# Nanobody substitutions against the metallopeptidase ImmA

A phenylalanine on a β-strand of ImmA, a metallopeptidase from Negativicutes, offers a binder both an aromatic ring to pack against and backbone groups to hydrogen-bond with. Around it lie hydrophobic strand residues, loops and several charged side chains.

Target sequence: MLNLKLRAKNLVKKYGTSDPYYIARELKFEIVFCDMPYKINGMWRRILRRKYIFIDENLNEWQKKAVLCHELGHFLCHKGYSSYNIAGRTFFQNTRKENEANAFSAELMSYSSDIDKRYIIQFLELGHKK

Starting nanobody: EVQLLESGGGEVQPGGSLRLSCAASGFTVEDYFMSWYRQAPGKQREWVSIIFIFGLTWYAESVKGRFTISRDNAKNTLYLQMSSLRAEDTAVYYCARIDPVTSPSRRTSRYYWGQGTLVTVKP

Co-folded model of the target and the binder:
């Protein structure tokens, strides 16, 4: 399968930082913190040839960072995939892709955080309830 | 100078309808993420709805199917059409503009708020 540890390492090398906010800016993402429907922690979406990452404003600082890393994982590893479905499903449809994005997030987070990777993955799997 | 002015609030019977308006100046509503919030007496402000660039809309579960957010770009005005109103919808309603983060050091978006318009649904 995908070597997500190597992908995170290569991303850090490419941009010279593990800061996902800086990396997202270099990738031309606009980040919006807002209330999210359907117990969604975040999503990325292309709108009018612009790329956006939406993150639930009610998350704490490390949770926002983990969600951002998760969405970057989808963008980098799963072109065109979104775990969000407005039309009645608020949960992701592809368990493999979501597991890969969670693992990617934990790997990238480990460069700047002492939070146990298992705890990060557990948060991402449970999602944020509104 | 960014300004948002809500109007259209008032008293209404249960099951009734109202349309709220938010006239914007200093920017074009079409170009921004626009939202409605409400605050009932003694409660924290809660999100109601958002409209994205190009018209994608999201709603809080409590209002989905009863409220519709829209805009009229020619009038530079945001709307909230409320129907099947209930006592729990009684609140001051605020429109807001939400800006994307422009600096890597920021961890929250900037909001611009109107002054609010009162909606009272009689018991």
């Amino acid at each position: 399968m995908l070597n997500l540890k190597l992908r995170a390492k290569n991303l850090v090398k490419k941009y010279g930082t593990s800061d996902p906010y800086y990396i997202a800016r270099e990738l031309k993402f606009e980040i919006v913190f807002c209330d999210m429907p359907y117990k969604i922690n975040g999503m990325w979406r292309r709108i009018l040839r612009r790329k956006y990452i939406f993150i639930d404003e009610n998350l704490n600082e490390w949770q926002k960072k983990a969600v951002l890393c998760h969405e970057l994982g989808h963008f980098l590893c799963h072109k065109g995939y979104s775990s969000y479905n407005i039309a009645g499903r608020t949960f992701f449809q592809n368990t493999r892709k979501e597991n890969e994005a969670n693992a990617f997030s934990a790997e990238l987070m480990s460069y700047s955080s002492d939070i146990d990777k298992r705890y990060i993955i557990q948060f991402l799997e449970l999602g944020h309830k509104k | 100078e960014v300004q948002l002015l809500e109007s259209g609030g008032g008293e209404v019977q249960p099951g009734g309808s109202l349309r709220l308006s938010c006239a914007a100046s200093g920017f074009t509503v079409e170009d921004y993420f626009m939202s409605w919030y409400r605050q009932a007496p003694g409660k924290q402000r809660e999100w109601v709805s958002i409209i994205f660039i190009f018209g994608l809309t999201w709603y809080a579960e409590s209002v989905k199917g009863r409220f519709t957010i829209s805009r009229d770009n020619a009038k530079n005005t945001l709307y909230l059409q409320m129907s099947s109103l209930r006592a729990e919808d009684t609140a001051v309603y605020y429109c807001a503009r939400i800006d994307p983060v422009t600096s890597p050091s920021r961890r929250t978006s900037r909001y611009y708020w109107g002054q609010g318009t009162l909606v009272t649904v009689k018991p």

All structures and binding effects described here are computed, not measured. Numbering is sequential along each chain and follows no antibody scheme.

In the starting model, the binder's CDR3 gathers around that phenylalanine, target Phe33, while CDR1 and CDR2 cover a patch that includes target Val32, Ile47 and Phe54. The binder has a Phe33 and a Phe54 of its own. Each variant is compared with the baseline, the best design so far.

## L56E

Binder Leu56, in CDR2, only grazes target Arg45. Glutamate here is predicted to be neutral, and the baseline stands. Glu56 brushes target Ala87, while binder Trp58 loses its packing on target Tyr84. One marginal contact seems to replace another at position 56.

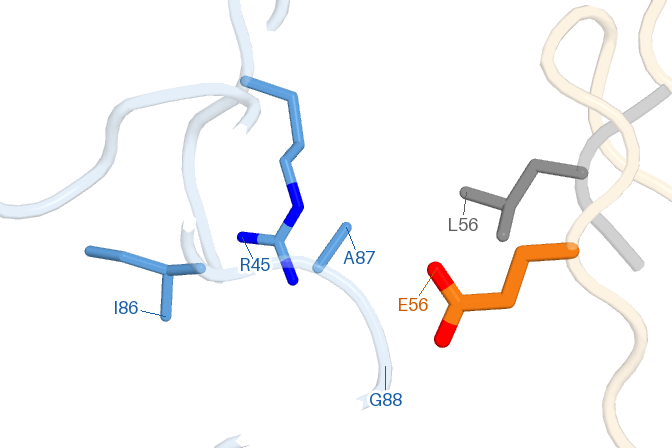
L56E near target Arg45, Ile86 and Ala87, with the old side chain gray, the new one orange and target residues blue. Throughout, dashed lines are the polar contacts of just the one model drawn; only those that persist from model to model count as bonds in the text.

## L56I, V101L and Y111V

Binder Leu56 lies at the fringe, by target Arg45. In CDR3, Val101 pairs its backbone with target Ile31 and packs against Ile31 and Phe33, while Tyr111 hydrogen-bonds to target Glu57 and the Phe33 backbone. Predicted affinity falls, and the set is dropped. The variant cannot be placed reliably on the target, so its contacts offer no explanation and no single substitution can be blamed.

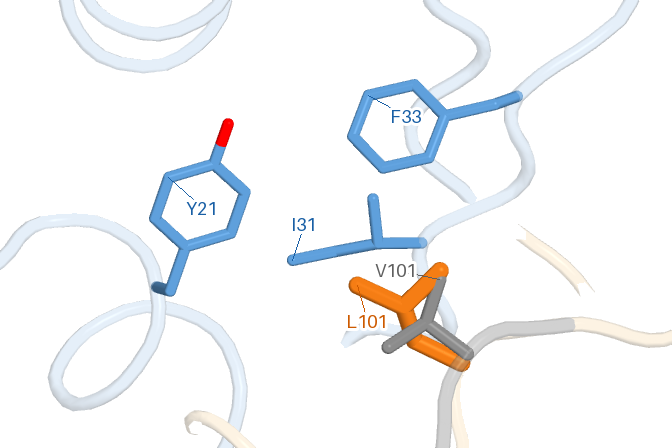
V101L beside target Tyr21, Ile31 and Phe33.

## F54G

Binder Phe54, in CDR2, rests against target Ile47 and Leu48. With glycine, predicted affinity rises sharply, and F54G enters the baseline. Gly54 hardly reaches either residue, but neighboring binder Ile53 gains packing on Leu48. The ring may have held the loop away from the surface, or glycine may permit a more favorable backbone turn. A side chain can make contacts and still be a net cost.

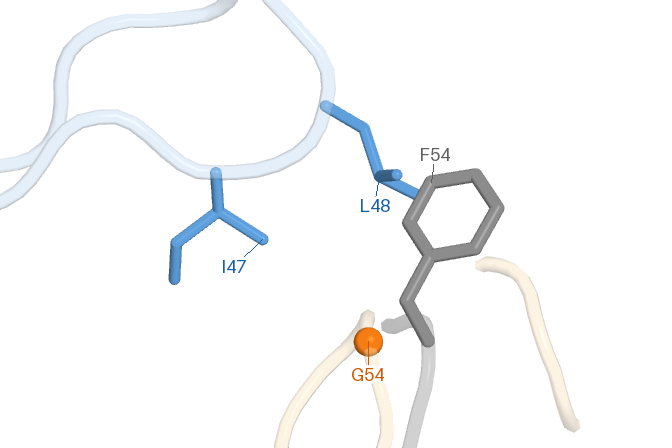
F54G beside target Ile47 and Leu48.

## L56I

In the new baseline, binder Leu56 packs against target Ile86. Its isomer isoleucine is predicted to be strongly deleterious, so leucine stays. Ile56 holds no lasting contact, and binder Ile53 loses target Leu48. Isoleucine branches right next to the backbone, which may distort this part of CDR2.

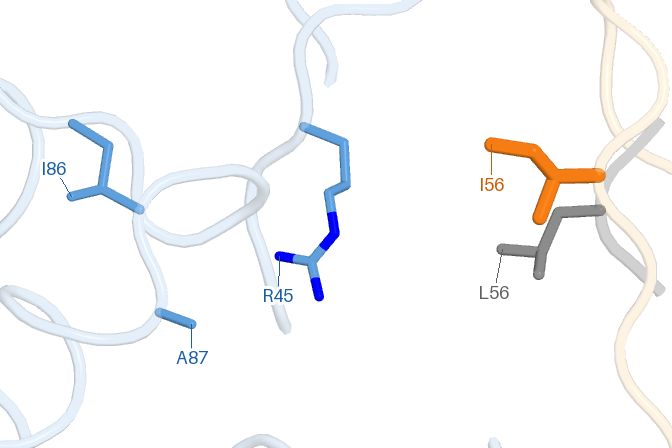
L56I with target Arg45, Ile86 and Ala87.

## I53Y

Binder Ile53 sits against target Ile47 and Leu48. Tyrosine brings a large fall in predicted affinity and is not kept. Tyr53 retains Leu48 but trades Ile47 for target Tyr52, and binder Phe52 loses target Met43. The larger ring probably fits only by shifting the loop.

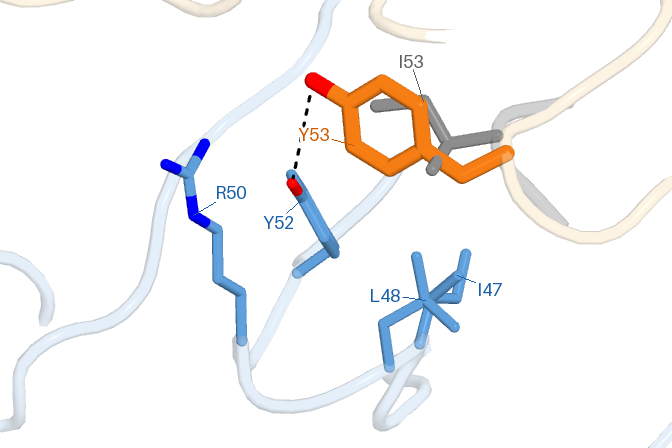
I53Y among target Ile47, Leu48, Arg50 and Tyr52.

## F52L

Binder Phe52, also in CDR2, contacts target Met43 and Phe54. Leucine is predicted to be beneficial and joins F54G in the baseline. Leu52 packs against target Ile47 and Phe54, and binder Trp58 now reaches that same phenylalanine. A smaller side chain that is still hydrophobic seems to let both residues settle onto the patch.

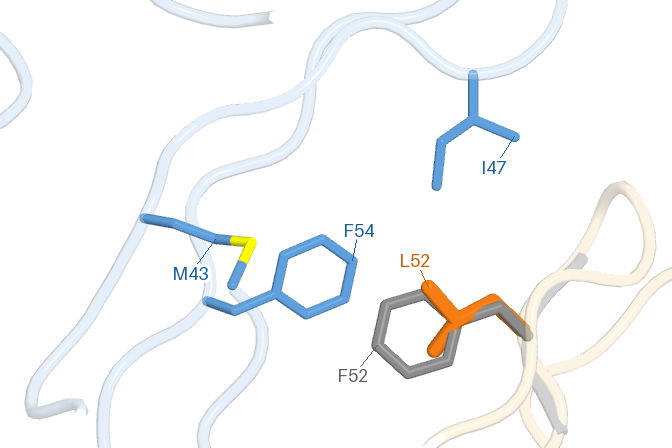
F52L with target Met43, Ile47 and Phe54.

## L56E on the F52L and F54G baseline

Binder Leu56 now makes only glancing contact with target Arg45. Predicted affinity is essentially unchanged with glutamate, and the baseline holds. Glu56 does form a salt bridge with Arg45, but the cost of drawing charged groups out of water may cancel the attraction.

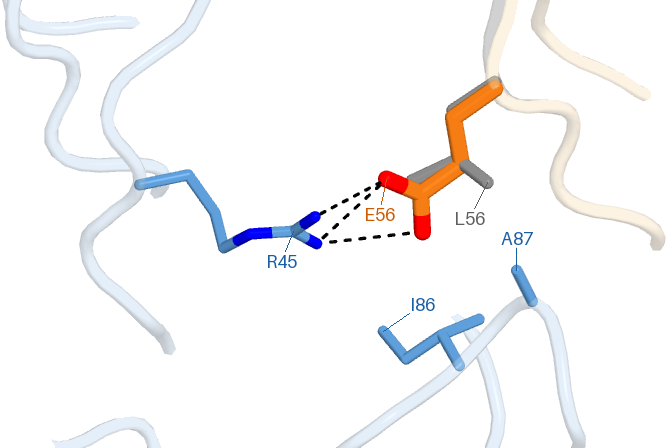
L56E beside target Arg45, Ile86 and Ala87.

## F33P, I98A and R107E

Binder Phe33, in CDR1, packs against target Val32, Tyr52 and Phe54. In CDR3, Ile98 skims target residues 32 to 34, and Arg107 lies on target Tyr21 while pairing with target Glu61. The combination is predicted to be strongly deleterious and is discarded. No dependable binding geometry emerges. Proline could strain the backbone, alanine could leave a gap, and glutamate could repel Glu61, but these effects cannot be separated.

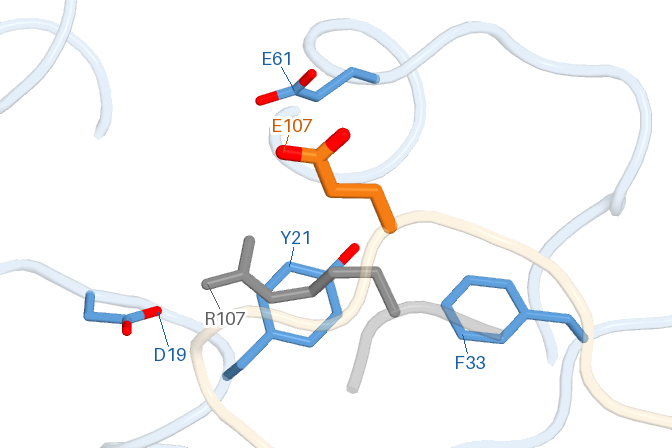
R107E with target Asp19, Tyr21, Phe33 and Glu61.

## Y32R

Binder Tyr32, in CDR1, has no persistent contact with the target. The substitution is predicted to be neutral and is not adopted. Arg32 finds no partner either, which suggests that the position lies outside the working interface.

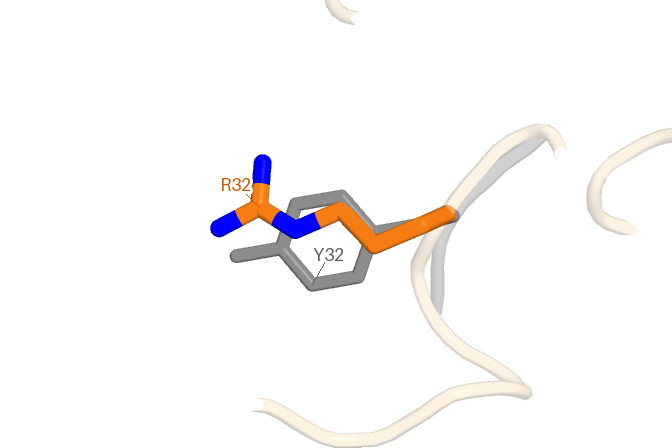
Y32R, with no target residue close enough to be drawn.

## Y32R, L56E and Y111K

Binder Tyr32 is clear of the target, Leu56 grazes target Arg45, and Tyr111 hydrogen-bonds to target Glu57. Predicted affinity rises, and all three substitutions pass into the baseline.

Arg32 remains unengaged, while Glu56 forms a salt bridge with Arg45 and Lys111 forms one with Glu57. Y32R and L56E are each neutral alone on the same baseline, which hints at a role for the lysine's charge pairing. Y111K is not tested alone, however, so the gain belongs to the combination.

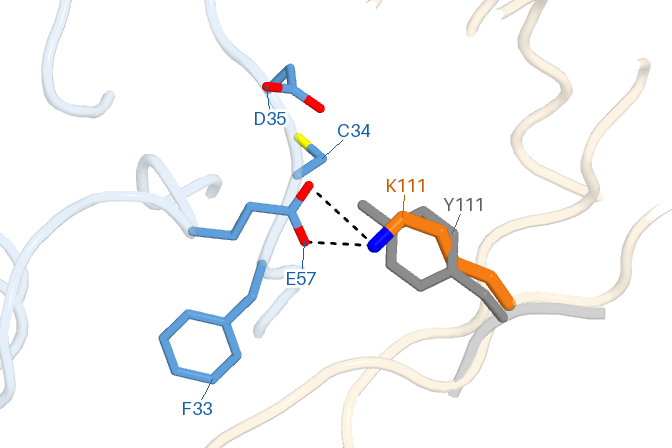
Y111K near target Phe33, Asp35 and Glu57.

## V101I, P104Q and S109R

In CDR3, Val101 contacts target Ile31 and Phe33, and Pro104 rests on the target's helical Tyr21, Tyr22 and Arg25. Binder Ser109 touches target Phe33 and hydrogen-bonds to its backbone. Together the substitutions are predicted to be neutral, leaving the baseline as it is.

Ile101 keeps valine's contacts, including the backbone bond to Ile31, and adds Tyr21, whereas Gln104 and Arg109 disengage. Binder Arg106 replaces Arg107 on Tyr21, binder Trp58 gains target Ile86, and binder Lys64 hydrogen-bonds to target Tyr38. Gains and losses plausibly offset each other.

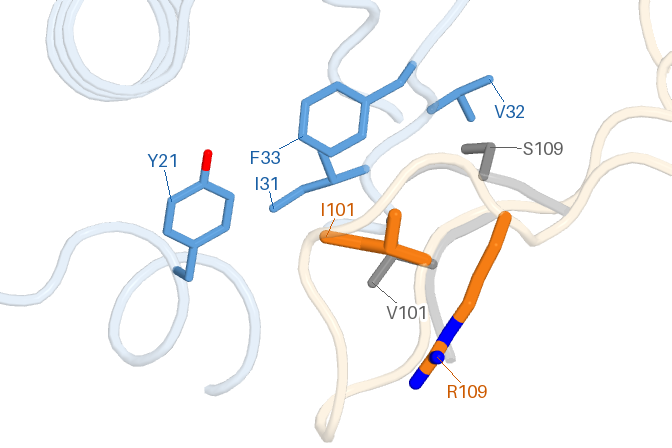
V101I and S109R with target Tyr21, Ile31, Val32 and Phe33.

## F33R

The ring of binder Phe33 lies against target Val32, Tyr52 and Phe54. Arginine is predicted to be deleterious, and phenylalanine is retained. Arg33 still reaches Val32 and Phe54 but loses Tyr52, while binder Ile98 gains target Cys34. A flexible, charged side chain is probably a poor substitute for a ring on this largely nonpolar patch.

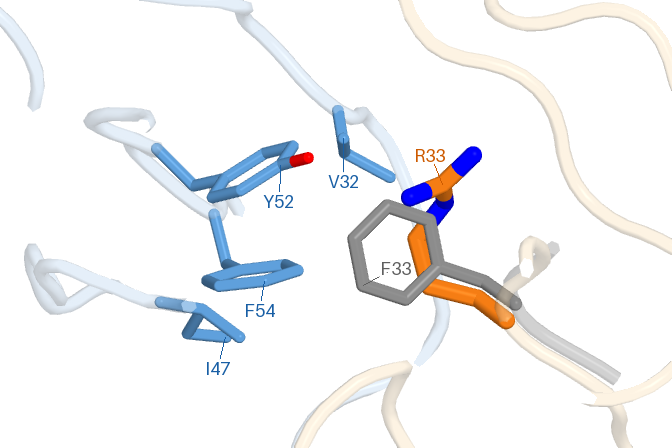
F33R among target Val32, Ile47, Tyr52 and Phe54.

## R106F

Binder Arg106, in CDR3, has only fleeting contact with target Phe33. Predicted affinity holds level with phenylalanine, so arginine stays. Phe106 is just as loosely engaged, apparently too far out for the two rings to pack.

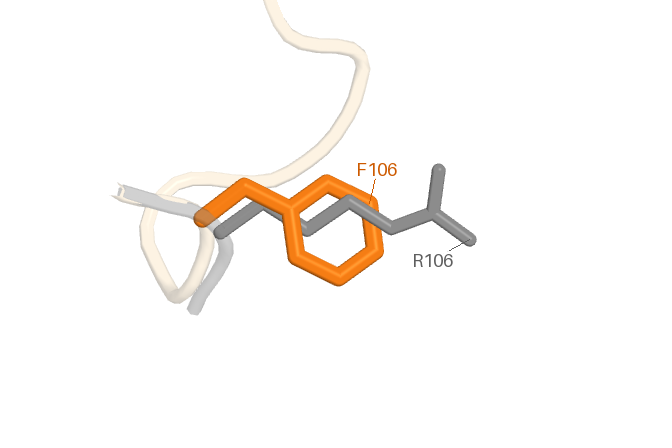
R106F, with no target residue near enough to show.

## W58E

Binder Trp58, in CDR2, spans target Met36, Pro37, Met43 and Phe54. Glutamate lowers predicted affinity and is rejected. Glu58 keeps only Pro37, and the binder's framework Glu61 loses target Tyr38, although binder Ile98 gains target Cys34. The likely cost is the broad hydrophobic cover of the indole, which a short acid cannot supply.

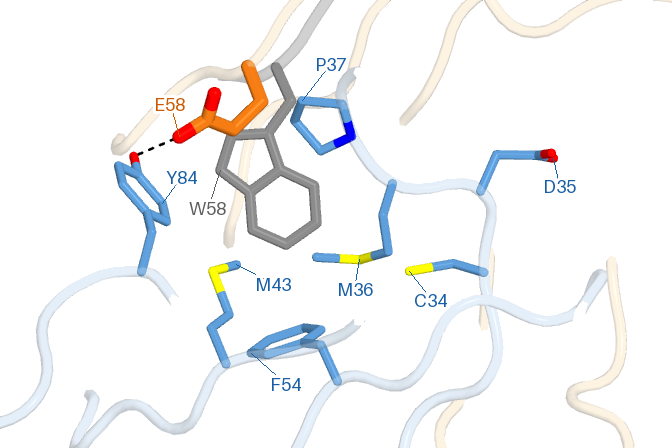
W58E with target Met36, Pro37, Met43 and Phe54.

## P104T

Binder Pro104 leans on target Tyr21, Tyr22 and Arg25. Threonine is predicted to be neutral, and proline remains. Thr104 keeps Tyr21 and Arg25, suggesting that another compact residue can serve and that the Tyr22 contact adds little.

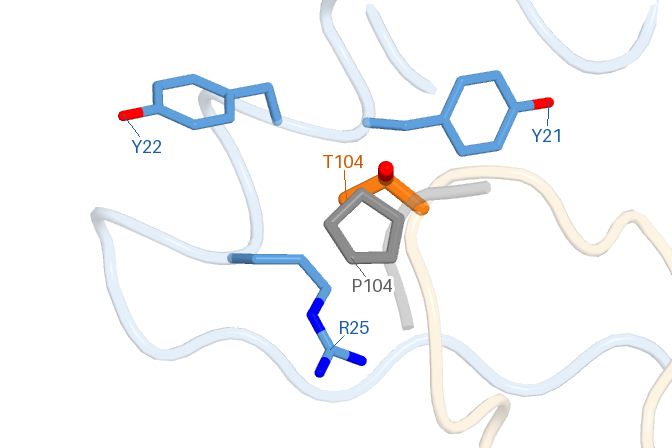
P104T beside target Tyr21, Tyr22 and Arg25.

## I53Y, E56Q and S109V

Binder Ile53 packs against target Ile47, Glu56 pairs with target Arg45, and Ser109 hydrogen-bonds to the backbone of target Phe33. Predicted affinity falls steeply, and the baseline is kept.

Tyr53 touches target Ile47 and Tyr52, Gln56 gives up the salt bridge and grazes target Ile86, and Val109 meets Phe33 without the hydrogen bond. Packing is also lost between binder Tyr37 and target Asp35, and between binder Pro104 and target Arg25. I53Y is strongly deleterious alone on an earlier baseline and probably contributes, but the lost polar contacts may matter too.

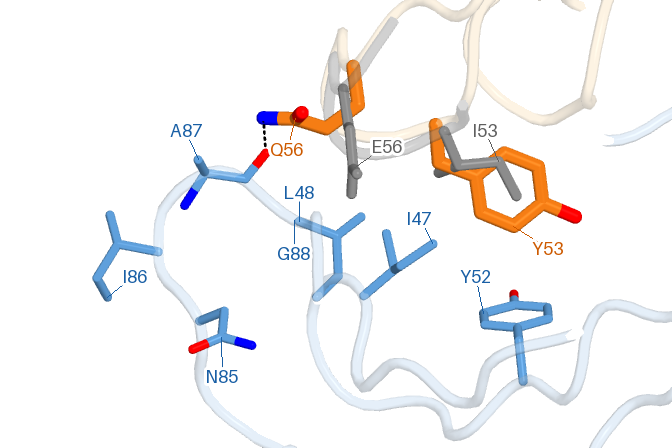
I53Y and E56Q near target Ile47, Leu48, Tyr52 and Ile86.

## F33P, L52A and S109G

Binder Phe33 and Leu52 between them cover target Val32, Ile47, Tyr52 and Phe54, while Ser109 bonds to the backbone of target Phe33. This variant is predicted to be strongly deleterious and is set aside. Its placement on the target is too uncertain to read contacts from. Lost hydrophobic packing and altered backbone preferences are plausible causes, though each substitution's share is unknown.

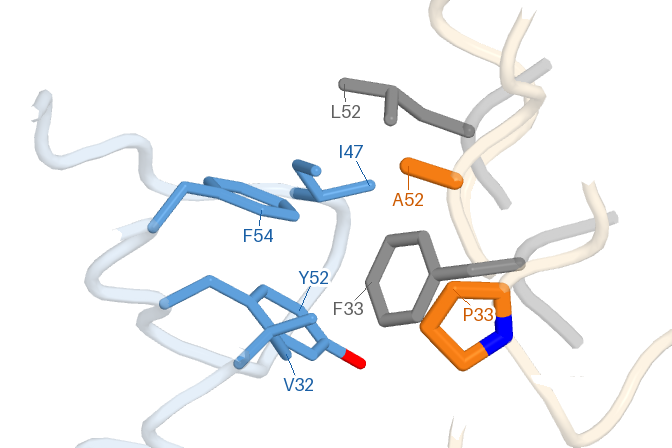
F33P and L52A with target Val32, Ile47, Tyr52 and Phe54.

## The best design and what the target favors

The best design carries Y32R, F52L, F54G, L56E and Y111K, and its predicted affinity is far above that of the start.

Final sequence: EVQLLESGGGEVQPGGSLRLSCAASGFTVEDRFMSWYRQAPGKQREWVSIILIGGETWYAESVKGRFTISRDNAKNTLYLQMSSLRAEDTAVYYCARIDPVTSPSRRTSRKYWGQGTLVTVKP

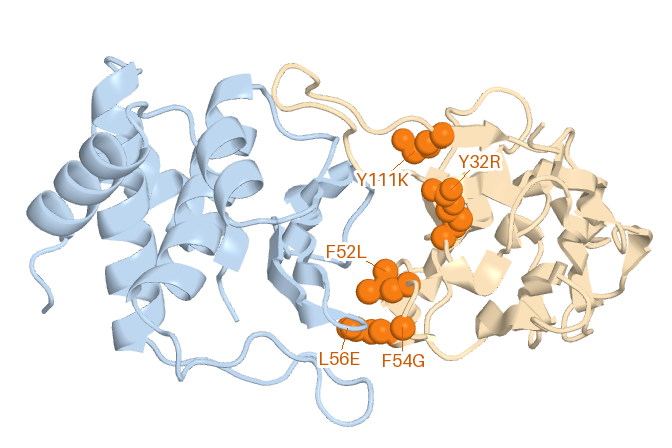
The whole final complex, with the target pale blue, the binder pale orange and the side chains that differ from the start as orange spheres.

The predictions favor hydrophobic cover over the target's strands and adjoining loop. Binder Phe33 lies on target Val32, Tyr52 and Phe54, and binder Trp58 on target Met36, Pro37, Met43 and Phe54. Framework Tyr37 and Trp47 extend the interface around target Asp35, though neither is varied. Near target Ile47, smaller CDR2 side chains are preferred to aromatic ones: leucine at 52, isoleucine at 53 and glycine at 54.

In CDR3, the favored model pairs the backbone of Val101 with target Ile31 and bonds Ser109 to the backbone of target Phe33, although the serine's contact can be lost without net penalty when other changes accompany it. Complementary charges, Glu56 facing target Arg45 and Lys111 facing target Glu57, are favored as part of a combination. Binder positions 32, 104 and 106 tolerate the replacements tried.

The predictions argue against arginine at binder position 33, glutamate at 58, tyrosine at 53 and isoleucine at 56. Both combinations containing proline at 33 are also strongly disfavored.